A tryptophan, the only one in the chain, lies among leucines, valines and isoleucines at a largely helical site on the bacterial flagellar secretion chaperone FliS.

Target sequence: MNALQAYQQVNTQTSITDADPHKLVQLLLDGALERINMAKGKIEAKDYAAKGNLINKSMEIVAVLRGSLNFEEGGDLAGELERLYDYMERALLEASMRNDVEKLDEVAGLLRTVKEGWQGIREEALDFLRQRDAG

Starting minibinder, 70 residues in three helices: SDDDDDDDLSRYGKEFLKIYEAYSKKYSPEEVREIAQEFIEMAEDRGSLGYFMLGQFFLGLAQFMEAMEQ

Predicted complex (target, then binder):
């Protein structure tokens, strides 16, 4: 589905109060974590083709997170977060090549840390956006 | 049913376009950049990864809105 087709499907009932930018990034973080956890099970079952597919999908999600960073306008933390995402991608590739469950657990731990920071600001951030929308 | 439409990145794209539609009806790209800068300032003031990531999201949204105007 291309962007124009998706736009046409959405155009009928979208408003600010129905939009949830926080949920959107949450979906990416949860999707990456889910794929890593499934890949561990596939390694145990010796289903290496399915493991490779799952790890590749998780790497694609991390690449989207990394590619969303704006270094010109994004402040000092963009570089630190870019390095973290870059490490995750490299560690996932290494884990896939070696069937290294411990490395998968390490990356999952890093993603959970990011997810916890993301979840911690949800309520205040949504209140801020609602207040701005009302003004 | 579930291969392409259940893909995490396909769902991301669909949800992103809903956000784009909603915000472009009310805000200019410049106003969305202001929202982004407010979140980035909150991130710096509090040392918050979450607010930083939210600011980055809104910078990307503003850039997308600008590209769609071209």
């Amino acid at each position: 589905m291309n962007a124009l087709q998706a736009y046409q499907q959405v155009n009928t009932q979208t408003s600010i109060t129905d939009a949830d930018p926080h949920k959107l990034v949450q979906l990416l973080l949860d999707g990456a974590l889910e794929r890593i956890n499934m890949a561990k099970g596939k390694i145990e079952a010796k289903d290496y083709a399915a493991k490779g597919n799952l790890i590749n999908k998780s790497m694609e999600i991390v690449a989207v997170l990394r590619g969303s960073l704006n270094f010109e306008e994004g402040g000092d933390l963009a570089g630190e977060l870019e390095r973290l995402y870059d490490y995750m991608e490299r560690a996932l590739l290494e884990a896939s090549m070696r069937n290294d469950v411990e490395k998968l657990d390490e990356v999952a731990g890093l993603l959970r840390t990011v997810k916890e920071g993301w979840q911690g600001i949800r309520e205040e951030a949504l209140d801020f956006l609602r207040q701005r929308d009302a003004g | 049913s579930d291969d392409d439409d259940d893909d995490d990145l396909s769902r991301y794209g669909k949800e992103f376009l809903k956000i784009y539609e909603a915000y472009s009806k009310k805000y200019s790209p410049e106003e969305v950049r202001e929202i982004a800068q407010e979140f980035i300032e909150m991130a710096e003031d509090r040392g918050s990864l979450g607010y930083f990531m939210l600011g980055q999201f809104f910078l990307g949204l503003a850039q997308f809105m600008e590209a769609m105007e071209q």

All structures and binding changes here are computed, not measured in the lab. Each mutant carries one binder edit and is compared with the running best, initially the starting design.

K25→T shortens a helix 1 lysine that grazes target T14. Is the predicted effect affinity-enhancing, affinity-reducing or neutral?

Prediction: Neutral. Threonine makes no steady contact, and the lysine's was probably too slight to matter.

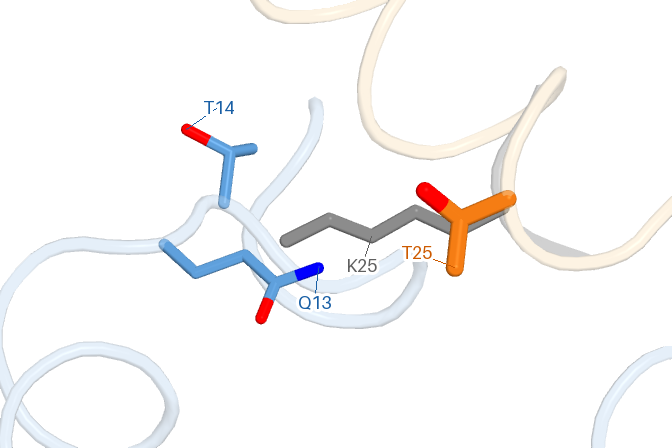
K25→T near target Q13 and T14, with the old side chain gray, the new one orange and target residues blue. The close-ups each come from a single predicted structure, whose polar contacts are dashed; the text goes by what most predictions agree on, which may be fewer bonds.

E44→K reverses a helix 2 charge that brushes target G75. Is modelled binding better, worse or the same?

Prediction: The same. Lysine only skims target E73 and L77, suggesting a peripheral position that tolerates either charge.

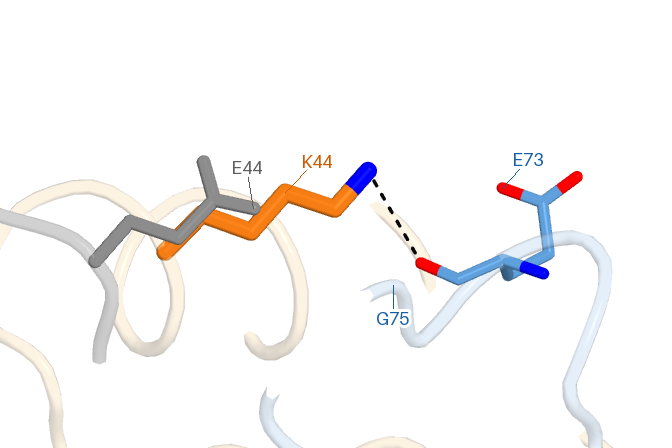
E44→K near target E73 and G75.

D6→E lengthens an acidic loop residue just within reach of target R35. True or false: it strengthens predicted binding?

Prediction: False; binding is essentially unchanged. Despite its extra reach, glutamate finds no lasting partner.

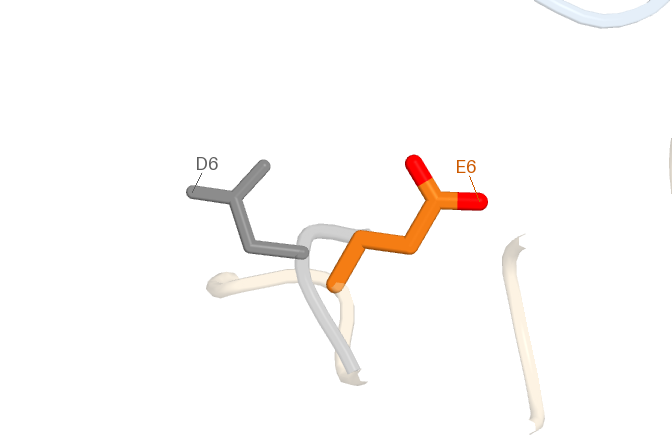
D6→E, with no target residue close enough to draw.

L59→Q puts a polar amide in helix 3, where leucine rests against target N70 and E73. Is the mutant expected to bind more strongly?

Prediction: No, about as well. Glutamine only grazes target N70, and binder R33 loses its salt bridge to target E73. These contacts appear dispensable.

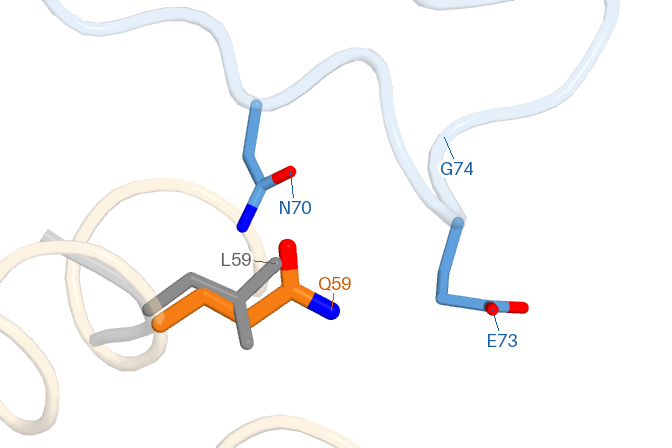
L59→Q near target N70, E73 and G74.

L54→D replaces the helix 3 leucine lying against the target's tryptophan, W118. Does the modelled mutant hold on as well as before?

Prediction: No, far less well. No reliable bound arrangement emerges. Aspartate probably removes hydrophobic packing while placing a charge where water cannot easily reach it.

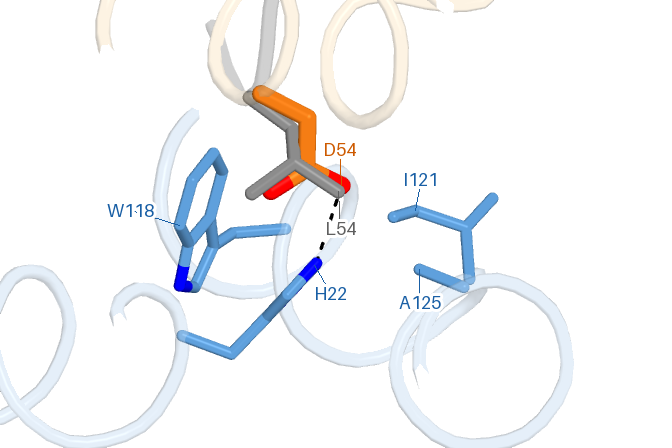
L54→D near target H22, W118, I121 and A125.

Q56→S shortens a helix 3 glutamine that contacts target L69 and hydrogen-bonds to the backbone of target N70 and G74. Does this enhance, reduce or preserve predicted affinity?

Prediction: It enhances affinity, and Q56→S joins the running best. Serine merely brushes target S68, L69 and N70. Elsewhere, binder R11, F39 and I40 gain contacts with target L27, A125 and E73, respectively, while binder R33 and L49 lose target E73 and V114. A smaller residue may let the surrounding helices settle better.

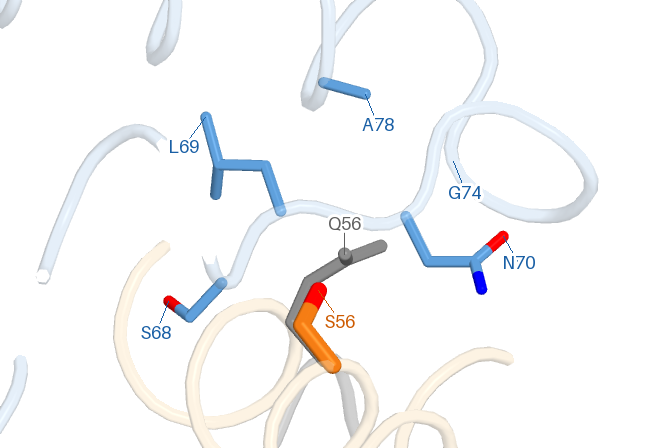
Q56→S near target S68, L69, N70 and G74.

E21→Q removes the charge from a helix 1 residue touching target T14. Is predicted binding better, worse or the same?

Prediction: The same. Glutamine meets target V10 instead, and binder Y23 gains target P21. The charge seems unimportant.

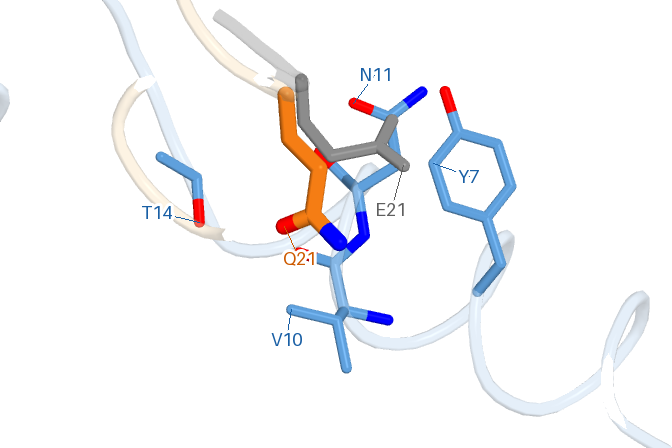
E21→Q near target Y7, V10, N11 and T14.

Y51→R replaces a helix 3 tyrosine that lies against target I121, E124 and A125 and hydrogen-bonds to that glutamate. True or false: predicted binding strengthens?

Prediction: False; it gets far weaker. Arginine keeps target I121 and forms a salt bridge with target E124, but loses A125; binder I40 also loses target E73. A charge pair apparently cannot replace the ring's broad packing.

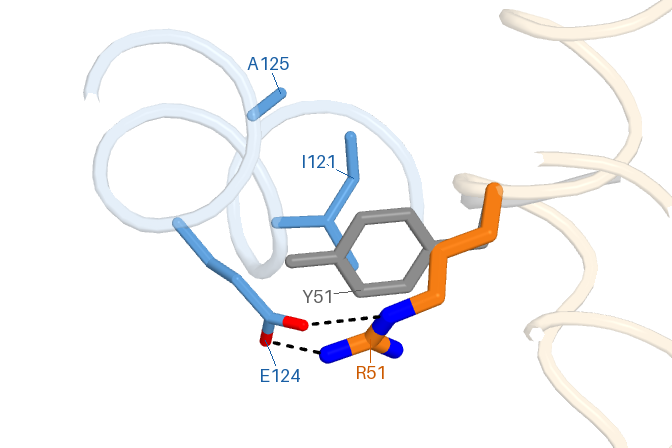
Y51→R near target I121, E124 and A125.

E34→Q neutralizes a helix 2 glutamate salt-bridged to target R132. Is this a stronger predicted binder?

Prediction: No, it binds about as well. Glutamine hydrogen-bonds to the same arginine, which may suffice. Binder R11 loses target L27 at no evident cost.

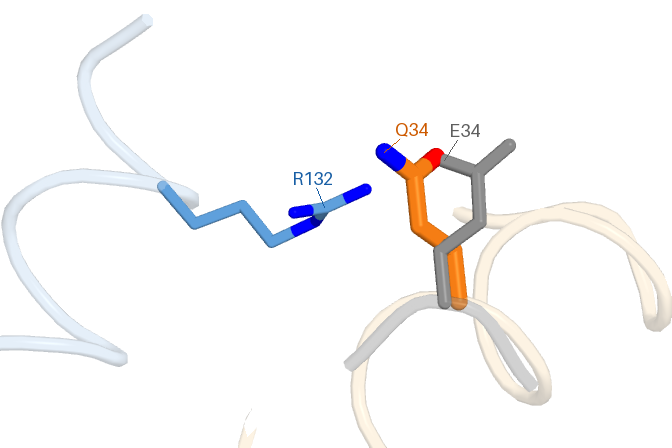
E34→Q beside target R132.

Y23→F removes the hydroxyl from a helix 1 ring resting on target I16. Is the mutant expected to hold on as well?

Prediction: No, less well. Phenylalanine still meets target I16, while binder L59 loses target E73. The hydroxyl seems useful, but the contacts do not explain why.

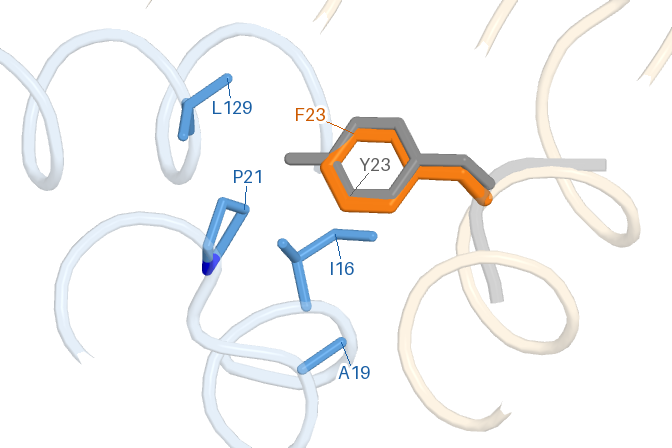
Y23→F near target I16, A19, P21 and L129.

D3→E lengthens a residue in the acidic N-terminal loop that has no steady target partner. How would you classify its effect on predicted affinity?

Prediction: Neutral. Glutamate keeps the charge and likewise stays unengaged.

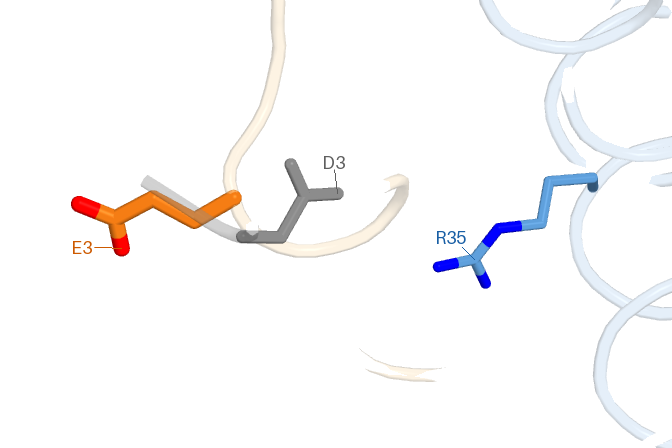
D3→E near target R35.

Y27→D exchanges a loop tyrosine lying against target I16 for a short acid. Is modelled binding better, worse or the same?

Prediction: Far worse. The binder cannot be placed on the target with confidence. Lost ring packing and repulsion from nearby target D133 are plausible causes.

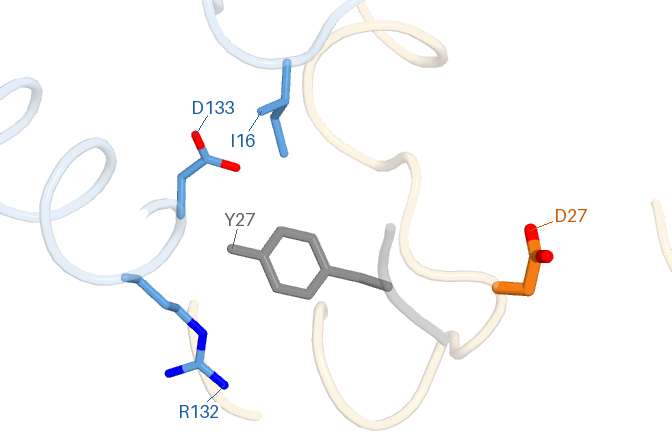
Y27→D, laid onto the earlier design's pose, near target I16, R132 and D133.

A43→D adds a carboxylate in helix 2, where alanine lightly touches target L77. True or false: this strengthens computed binding?

Prediction: False; binding gets much weaker. Aspartate also just grazes target L77, and binder L49 gains target V114, so the contacts explain little. Stripping water from a charge beside a leucine may be the cost.

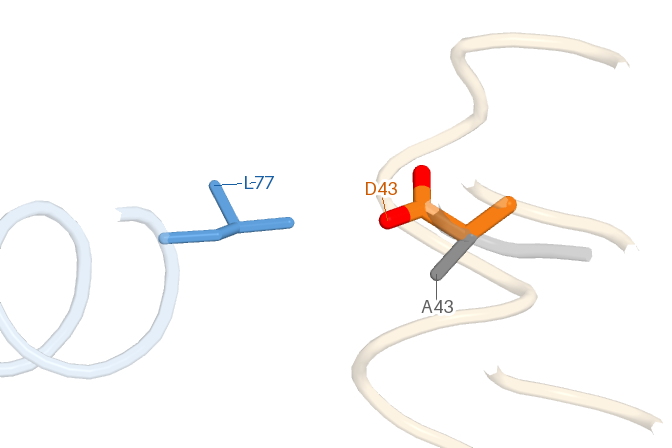
A43→D beside target L77.

Y27→W enlarges the loop ring that contacts target I16. Is the mutant predicted to bind more strongly?

Prediction: No, about as well. Tryptophan rests on target R132 and D133 instead, with contacts both gained and lost elsewhere. Set beside the aspartate mutant, this suggests that the position suits a large aromatic residue, with some freedom of shape.

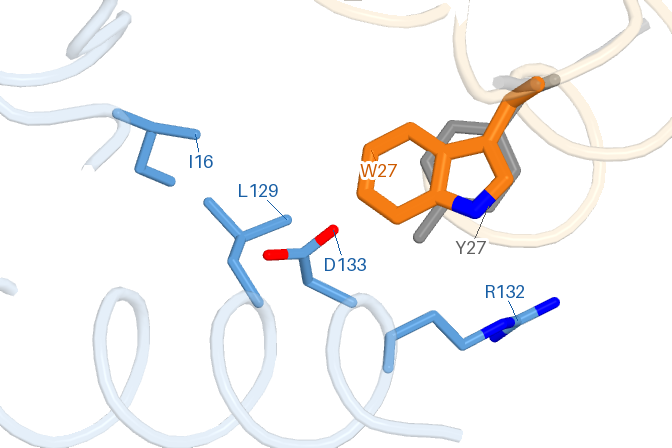
Y27→W near target I16, L129, R132 and D133.

S56→Y places a ring where serine skims target S68, L69 and N70. Does the modelled mutant still hold on as well?

Prediction: No, far less well. Tyrosine contacts target L69, N70, G74 and A78 and hydrogen-bonds to that glycine's backbone. Some contacts appear elsewhere too, but binder R11, K26 and I40 lose their packing against target L27, I16 and E73. Since serine outperforms both glutamine and tyrosine, bulk here may disturb the wider fit despite adding local contacts.

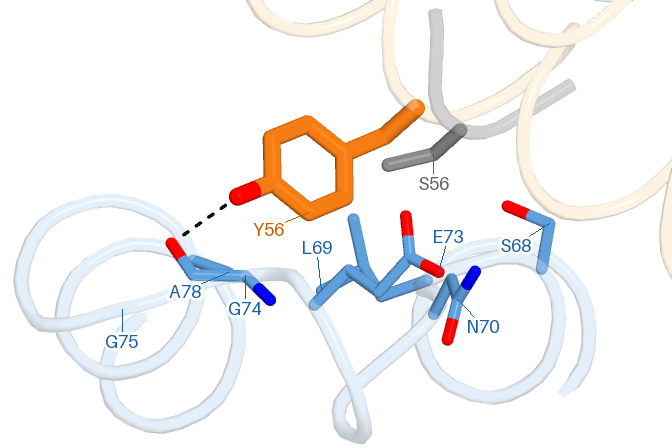
S56→Y near target L69, N70, G74 and A78.

G50→A adds a methyl group in helix 3, where glycine just reaches target G117, W118 and I121. Is the predicted effect affinity-enhancing, affinity-reducing or neutral?

Prediction: Affinity-enhancing, and G50→A joins Q56→S in the running best. Alanine nestles against target W118 and I121. Binder Y23 and L54 gain target A19 and I121, binder Y27 hydrogen-bonds to the backbone of target D133, and binder Y51 loses target A125. The methyl probably fills a small hydrophobic gap and may also steady the helix.

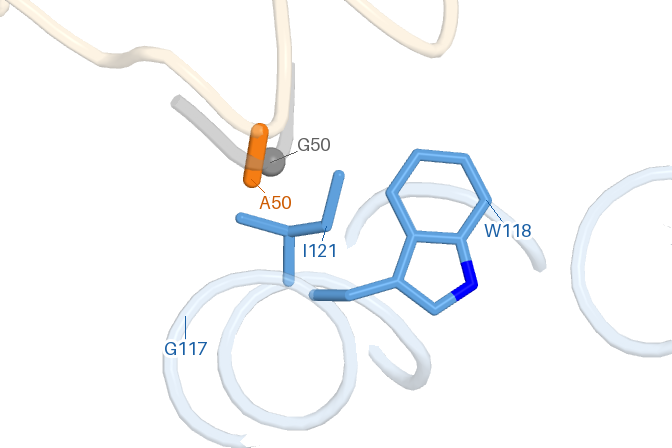
G50→A near target G117, W118 and I121.

A22→M lengthens a helix 1 side chain touching target I16. Is predicted binding better, worse or the same?

Prediction: The same. Methionine meets target A19 instead. Binder Y51 regains target A125, while binder Y27 loses its backbone hydrogen bond and binder I40 loses target E73. The changes may roughly cancel.

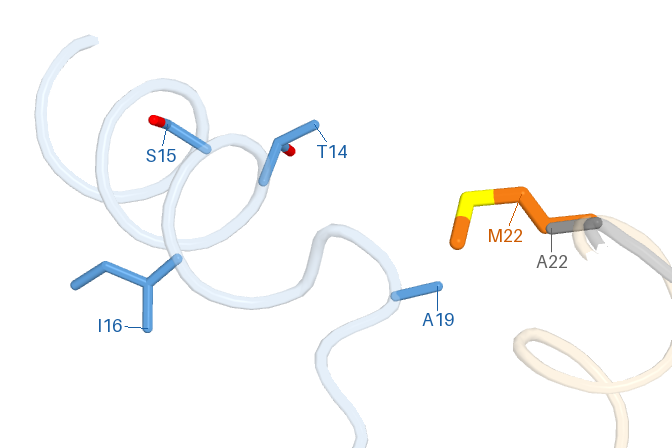
A22→M near target T14, S15, I16 and A19.

L59→I moves the branch point of the helix 3 side chain resting on target N70 and E73. True or false: predicted binding strengthens?

Prediction: False; it is essentially unchanged. Isoleucine keeps only target N70, whose backbone gains a hydrogen bond with binder S56. As with glutamine, the position appears tolerant.

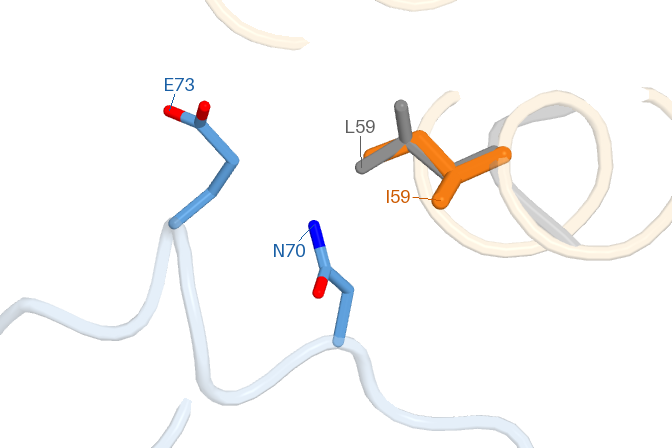
L59→I near target N70 and E73.

The overall best carries Q56→S and G50→A. It is predicted to bind far better than the start, with a confidently modelled interface.

Final sequence: SDDDDDDDLSRYGKEFLKIYEAYSKKYSPEEVREIAQEFIEMAEDRGSLAYFMLGSFFLGLAQFMEAMEQ

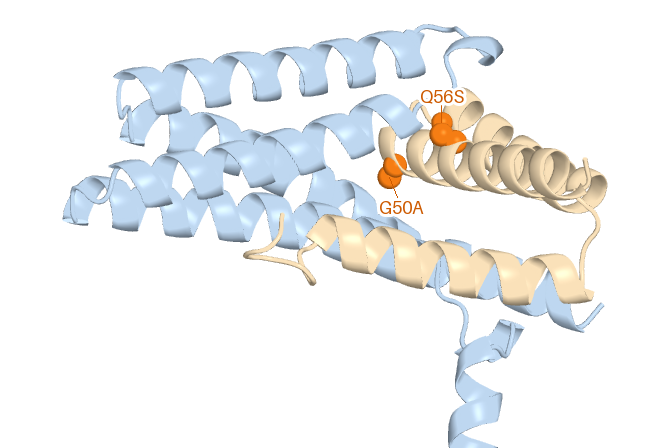
The final complex, with the target pale blue, the binder pale orange and the side chains from Q56→S and G50→A as orange spheres.

The predictions favor a hydrophobic helix 3 face against target W118 and I121: on the binder, alanine at 50, tyrosine at 51 and leucine at 54. Small serine is preferred at binder position 56, although larger residues make more local contacts. Near target I16, the favored binder residues are tyrosine, hydroxyl included, at 23 and a large aromatic at 27.

Untested positions also carry the modelled interface. Binder Y12, I19, F57 and F58 cover the patch around target P21 and L24, binder F39 meets target F128 and L129, and binder D8, K26, E38 and R46 form salt bridges with target R35, D133, R132 and E124, respectively.

The edits tried at binder positions 3, 6, 21, 22, 25, 34, 44 and 59 make little predicted difference. The predictions argue against aspartate at 27, 43 or 54, arginine at 51, phenylalanine at 23 and bulk at 56.